# Fitting a minibinder to a PTS EIIB domain

The surface this binder covers has two characters. On one side, a loop rich in glycine and serine offers backbone groups for hydrogen bonding. Beside it lies a mostly nonpolar patch of methionine, leucine and isoleucine. Both belong to a PTS EIIB type-2 domain-containing protein from Eubacteriales.

Target sequence: MKRVIIACGSGIATSTIICNGVEKLLEEHGIAHQIVQCSLSEVASQTDNADLIVSSMPIGQDFGIPKVVGMAFLTGIGMEKVKEDILKALA

The 89-residue minibinder meets this surface with its first two helices.

Starting binder: SNPLYDGVLRVKNNVPKFAKEEGVEFMYEAAKFLTESYVYESKKKKNKKKVKKMFKKIKKARKDDKKQLKLIKELLDEMVKLIEKELNN

Folding the sequences together gives this model.
């Protein structure tokens, strides 16, 4: 069971897009997962037992787990790369 | 289809929504991402220099949200025009 944090600003639209993209990717690859959606400011309180952070913007703080910026899910540019980075981080 | 063109249009058409929901800092990161993507993809040196120069102005406006957002809109508009010309050649 992989625990993935989806961290965005206050916007519902961006978090929904990123979350849907990540869920679809993990489902397509048969990866058991749990999604935790939170704000960028809440990430530090959610990292316990988390395997990956996917965020709308870069996060400067180091949490000891992989971080991926999910801008590609919003733009459609670099989708292969972001998907590869996510899968490698969860391997 | 062209993922760079579609991506720039997607962001451009949603600037008011993204700025309201995520803020100008997010719009800056989107502009940075698109600038880097354009510079990687484009074969036109002159156009790359123009886009980089426009992004520098956005970076220098970091403490003025209204000015920064205006400059971001200008950059996205120009990217659309440059990409359209590049695709037609």
């Amino acid at each position: 069971m992989k625990r993935v944090i989806i961290a965005c600003g206050s916007g519902i639209a961006t978090s929904t897009i990123i979350c849907n993209g990540v869920e679809k990717l993990l489902e397509e690859h048969g990866i058991a997962h749990q999604i935790v959606q939170c704000s960028l400011s809440e990430v530090a309180s959610q990292t316990d037992n988390a395997d990956l952070i996917v965020s709308s913007m870069p996060i400067g703080q180091d949490f000891g787990i992989p971080k991926v910026v999910g801008m590609a899910f919003l733009t459609g540019i670099g989708m292969e790369k972001v998907k590869e980075d996510i899968l490698k981080a969860l391997a | 289809s062209n993922p760079l063109y579609d991506g720039v249009l997607r962001v451009k058409n949603n600037v008011p929504k993204f700025a309201k929901e995520e803020g100008v800092e997010f719009m800056y990161e989107a502009a940075k991402f698109l600038t880097e993507s354009y510079v990687y993809e484009s074969k036109k040196k002159k156009n790359k220099k123009k886009v980089k120069k426009m992004f520098k102005k956005i970076k220098k406006a970091r403490k003025d949200d209204k000015k920064q957002l205006k400059l971001i809109k200008e950059l996205l508009d120009e990217m659309v025009k440059l990409i359209e010309k590049e695709l037609n050649n």

All structures here are computed, as is every verdict on whether a swap helps, hurts or leaves binding alone; nothing is measured. Each mutant is compared with the parent sequence, meaning the best design so far, and replaces it only by ranking better.

## Along helix 2

The first mutant, V39L, leaves predicted binding unchanged. Neither valine nor leucine keeps in contact with the target from this helix 2 position, so the extra carbon probably has nothing to grip.

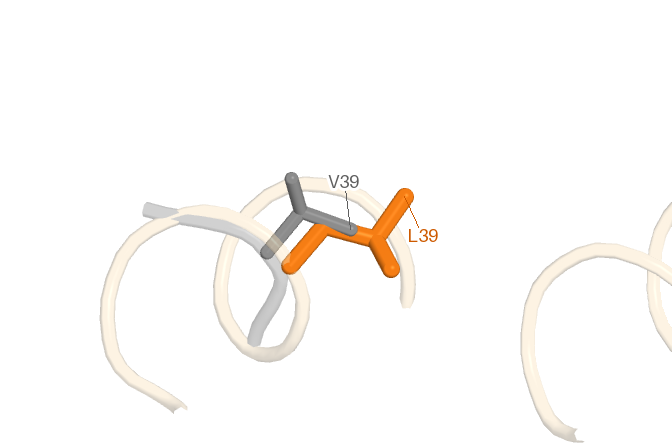
V39L, with the old side chain gray and the new one orange; target residues, blue in close-ups, are too distant to appear here. Each close-up shows one of several predicted models, with close polar atoms joined by dashes; the text counts only contacts that most of the models share.

E29Y also ranks about level with the parent sequence. The binder's Glu29 rests against target Met57 and Pro58, whereas tyrosine keeps Pro58 and trades Met57 for Val69 and Met71. The exchange appears to be an even one.

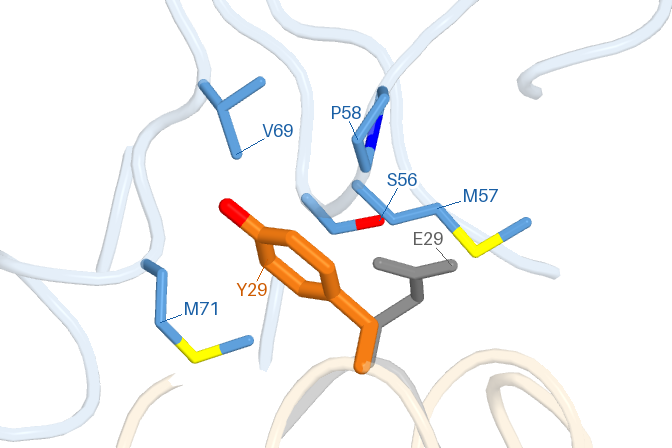
E29Y beside target Met57, Pro58, Val69 and Met71.

## The nonpolar patch, from Ile77 to Met57

P3I is expected to enhance affinity. At the start of helix 1, the binder's Pro3 only grazes target Gly76 and Ile77, while isoleucine settles against Ile77. Pairing these branched, oily side chains plausibly hides more surface from water. Ile3 joins the parent sequence.

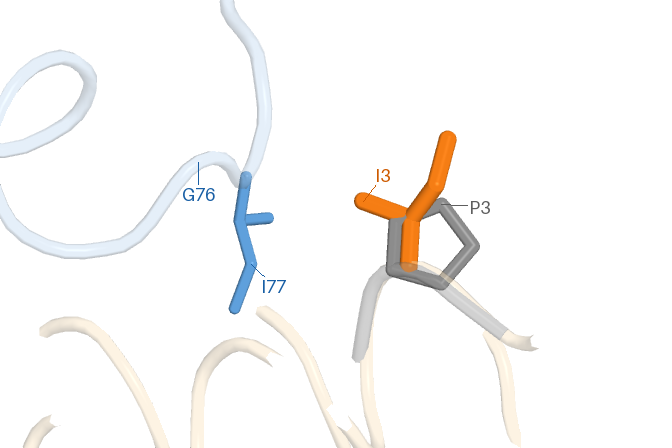
P3I beside target Gly76 and Ile77.

F26M is predicted to bind far worse. From helix 2, the binder's Phe26 spans target Ser56, Met57, Met71 and Leu74, but methionine retains only Met57 and Leu74. A thin, flexible chain seems unable to fill the space of a broad ring, even though both are hydrophobic.

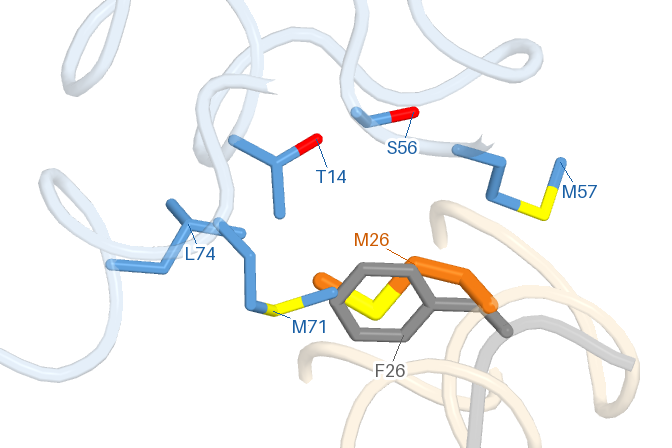
F26M among target Ser56, Met57, Met71 and Leu74.

E29Y returns, now alongside Ile3, and again predicted binding is essentially unchanged. This time tyrosine keeps both target Met57 and Pro58 while adding Val69 and Met71. The wider footprint brings no clear benefit, and Glu29 stays.

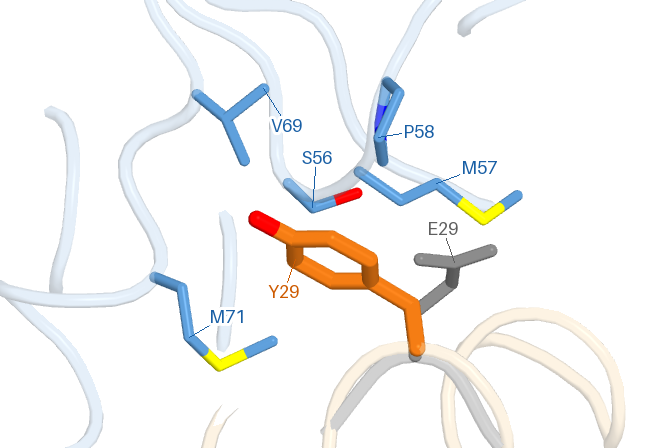
E29Y with target Ser56, Met57, Pro58, Val69 and Met71.

Shortening the same residue with E29D ranks far worse. Aspartate keeps the charge but only skims target Met57, Pro58 and Met71. Nearby, target Thr75 loses its contact with binder Phe33 and gains one with binder Val11. Since glutamate and tyrosine both serve here, reach probably matters more than charge.

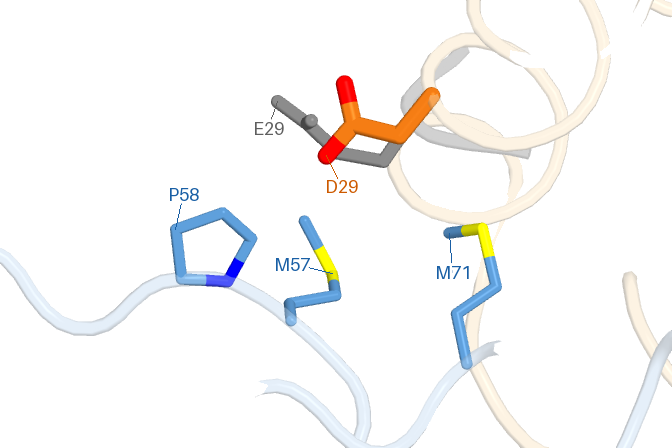
E29D near target Met57, Pro58 and Met71.

The double mutant F26L with F33E is expected to reduce affinity sharply. In the parent sequence, Phe26 covers the area around target Met57 and Leu74, and Phe33 lies against target Met71, Thr75 and Ile77. The mutant cannot be placed reliably on the target. Removing both rings and bringing a charge to a nonpolar patch is a likely cause, though the effects of the swaps cannot be separated.

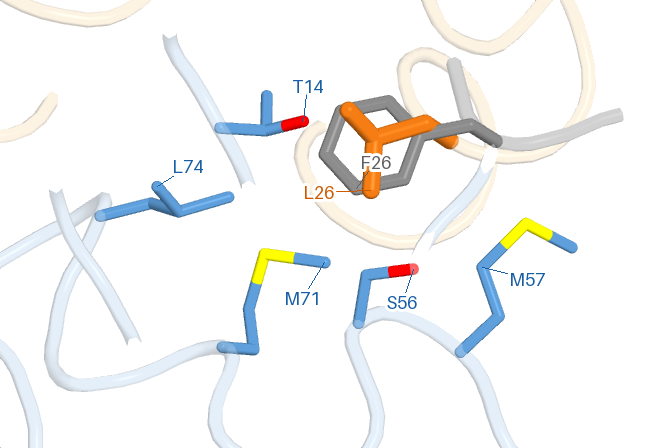
F26L among target Ser56, Met57, Met71 and Leu74.

## Helix 1 and the glycine-rich loop

With E21Q, predicted binding holds steady. The binder's Glu21 hydrogen-bonds through its backbone to target Ser10 and leans on Gly11. Glutamine loses the backbone-to-backbone link, yet still bonds to Ser10 and touches Gly11, which suggests that the charge contributes little. Glu21 remains.

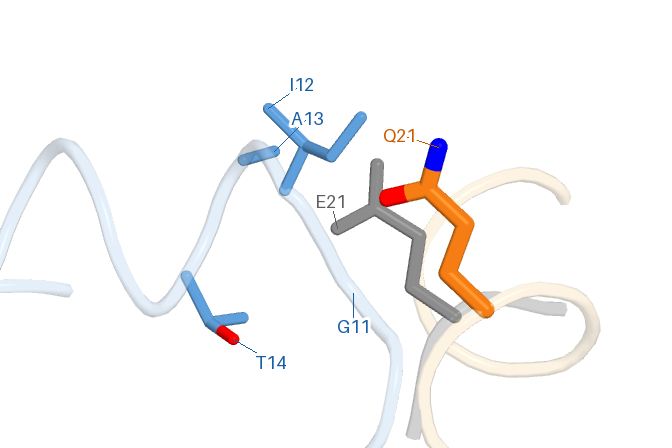
E21Q beside target Gly11, Ile12, Ala13 and Thr14.

F18W ranks better and is carried forward. The binder's Phe18 contacts target Thr14, and tryptophan holds that contact while extending to Leu74. Its larger ring system appears to bridge from the helix just beyond the loop to the nonpolar patch.

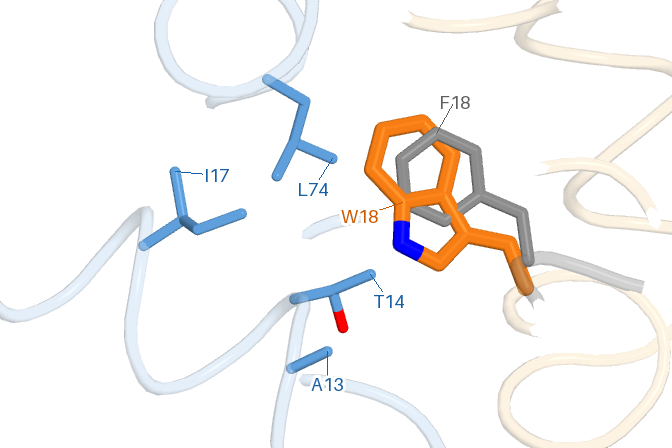
F18W with target Ala13, Thr14, Ile17 and Leu74.

## Around target Met71, Thr75 and Ile77

Predicted binding is reduced by I3F. Where the binder's Ile3 nestles against target Ile77, phenylalanine makes only glancing contact with Gly76 and Ile77, much like the original proline. Shape seems to count for more than hydrophobic bulk here.

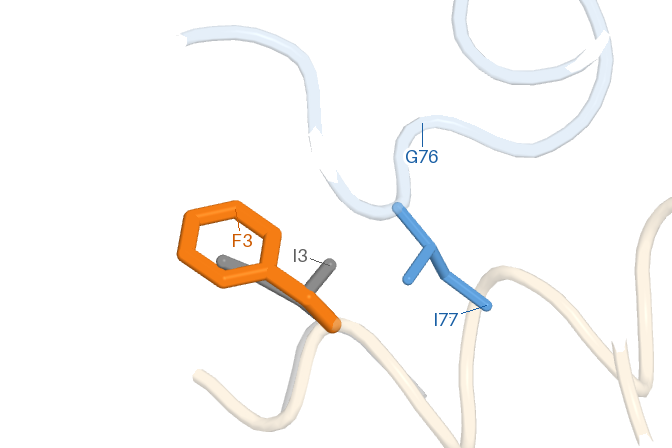
I3F beside target Gly76 and Ile77.

G7H ranks far worse. The binder's Gly7, on helix 1, sits just within reach of target Thr75 and Ile77, and with histidine no dependable bound arrangement emerges. Glycine's lack of a side chain may let the helix approach closely, leaving no room for a ring.

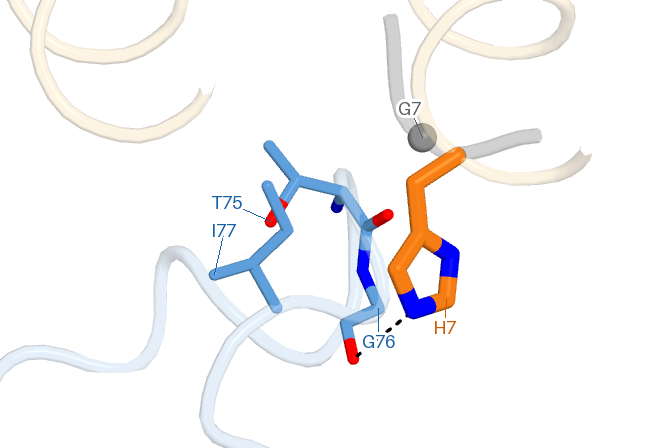
G7H near target Thr75, Gly76 and Ile77.

On helix 2, A30N is predicted to bind much worse. Alanine and asparagine both touch target Met71, but in the mutant the binder's Phe26 loses its own contact with that methionine. The larger, polar side chain may disturb its neighbor's packing while putting an amide in oily surroundings.

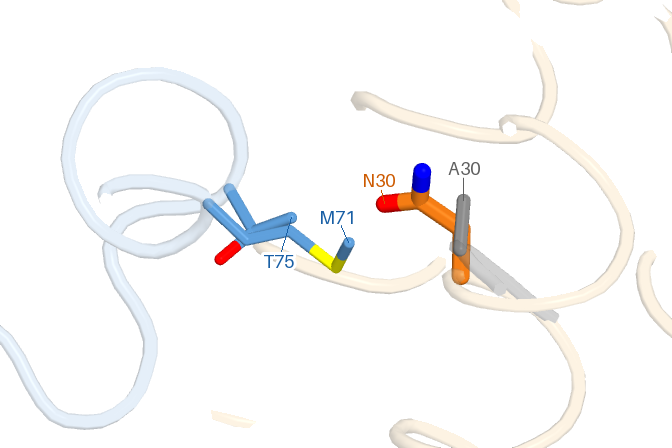
A30N beside target Met71 and Thr75.

Together, K17I and F33Y improve predicted binding, and both enter the parent sequence. Binder position 17 only brushes target Ala13, whether as lysine or isoleucine. Tyr33 preserves the ring's contacts with target Met71, Thr75 and Ile77 and adds a hydrogen bond to the Ile77 backbone. Elsewhere, binder Glu21 gains a hydrogen bond to the backbone of target Ile12, while binder Glu22 stops packing against target Gly9. The tyrosine hydroxyl is an appealing explanation, but neither swap is tested alone.

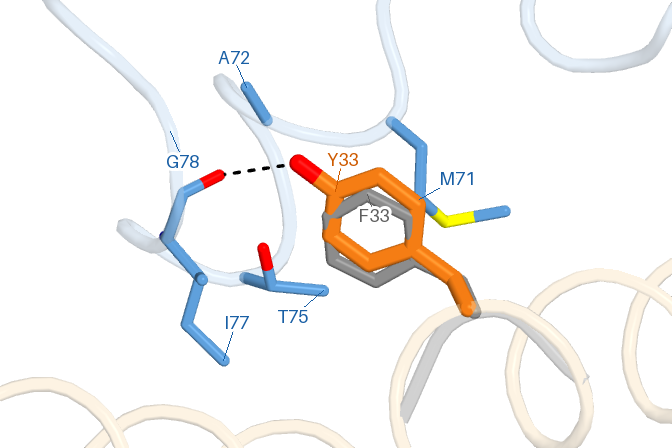
F33Y with target Met71, Thr75, Ile77 and Gly78.

## In and around the contact face

N89Q makes no appreciable difference to the ranking and is not kept. At the binder's C-terminus, neither asparagine nor the longer glutamine has a lasting contact with the target.

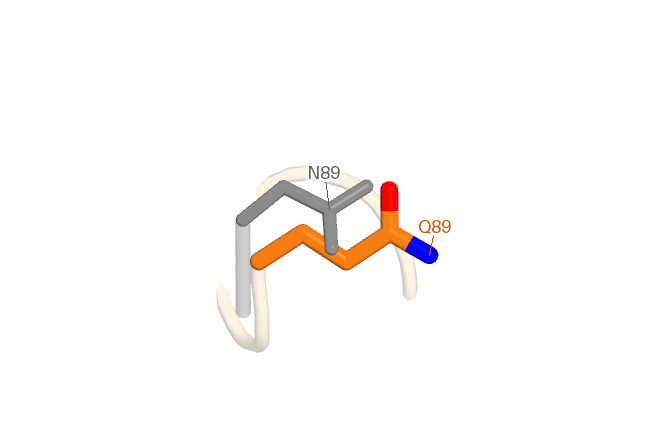
N89Q, with no target residue near enough to show.

Combining I3Y with F26Y greatly reduces predicted binding. The parent sequence sets Ile3 against target Ile77 and Phe26 against target Ser56, Met57, Met71 and Leu74, whereas the mutant's position on the target is uncertain. A ring at position 3 has already fared poorly, and a hydroxyl at position 26 may be costly to bury. Either or both could be responsible.

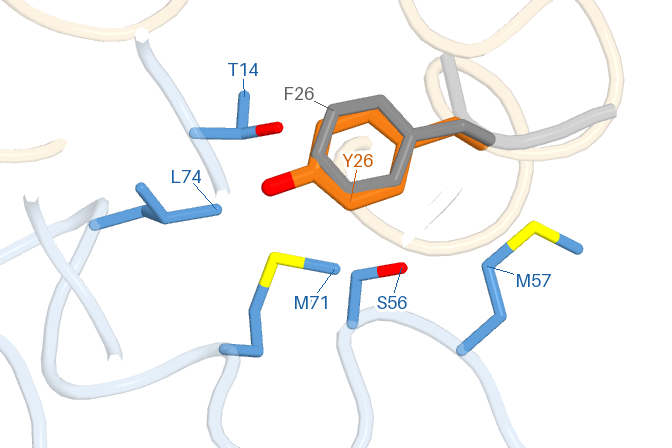
F26Y among target Ser56, Met57, Met71 and Leu74.

V24P is expected to enhance affinity and is kept. Neither valine nor proline at this binder position touches the target consistently, so contacts do not explain the gain. Proline often suits the first turn of a helix, and it might steady the start of helix 2.

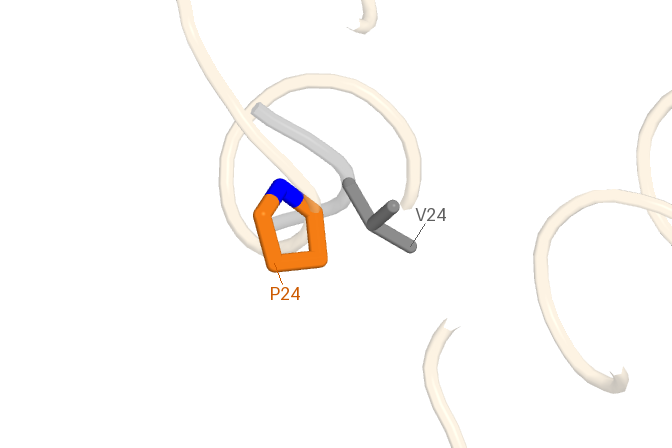
V24P, with no target residue within drawing distance.

## The whole interface

The best design carries P3I, K17I, F18W, V24P and F33Y. It ranks far better than the starting binder, and its interface is predicted with confidence.

Final binder: SNILYDGVLRVKNNVPIWAKEEGPEFMYEAAKYLTESYVYESKKKKNKKKVKKMFKKIKKARKDDKKQLKLIKELLDEMVKLIEKELNN

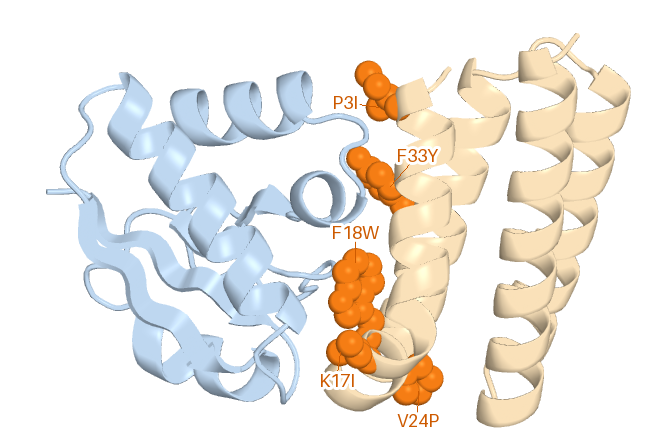
The final complex, with the target pale blue, the binder pale orange and side chains that differ from the start as orange spheres.

## What this target wants

The predictions favor aromatic side chains across the nonpolar patch. In the final model, binder Phe26 lies against target Ser56, Met71 and Leu74, and binder Trp18 bridges target Thr14 and Leu74. Binder Tyr33, which arrives together with Ile17, covers target Met71, Thr75 and Ile77 and bonds to the Ile77 backbone. Around these rings, isoleucine is preferred at position 3, and position 29 calls for enough length to reach target Pro58.

On the polar side, binder Glu21 hydrogen-bonds to target Ser10, Ile12 and Ala13, although glutamine ranks about as well when tried. Binder Glu22, which is never varied, bonds to target Gly9, Thr14 and Ser56. Just off the interface, proline is favored over valine at position 24.

The predictions argue against replacing the binder's Phe26, shortening Glu29 or putting a ring at position 3. They also favor keeping Gly7 and Ala30 small, since a larger polar residue at either position is expected to cost a great deal of affinity.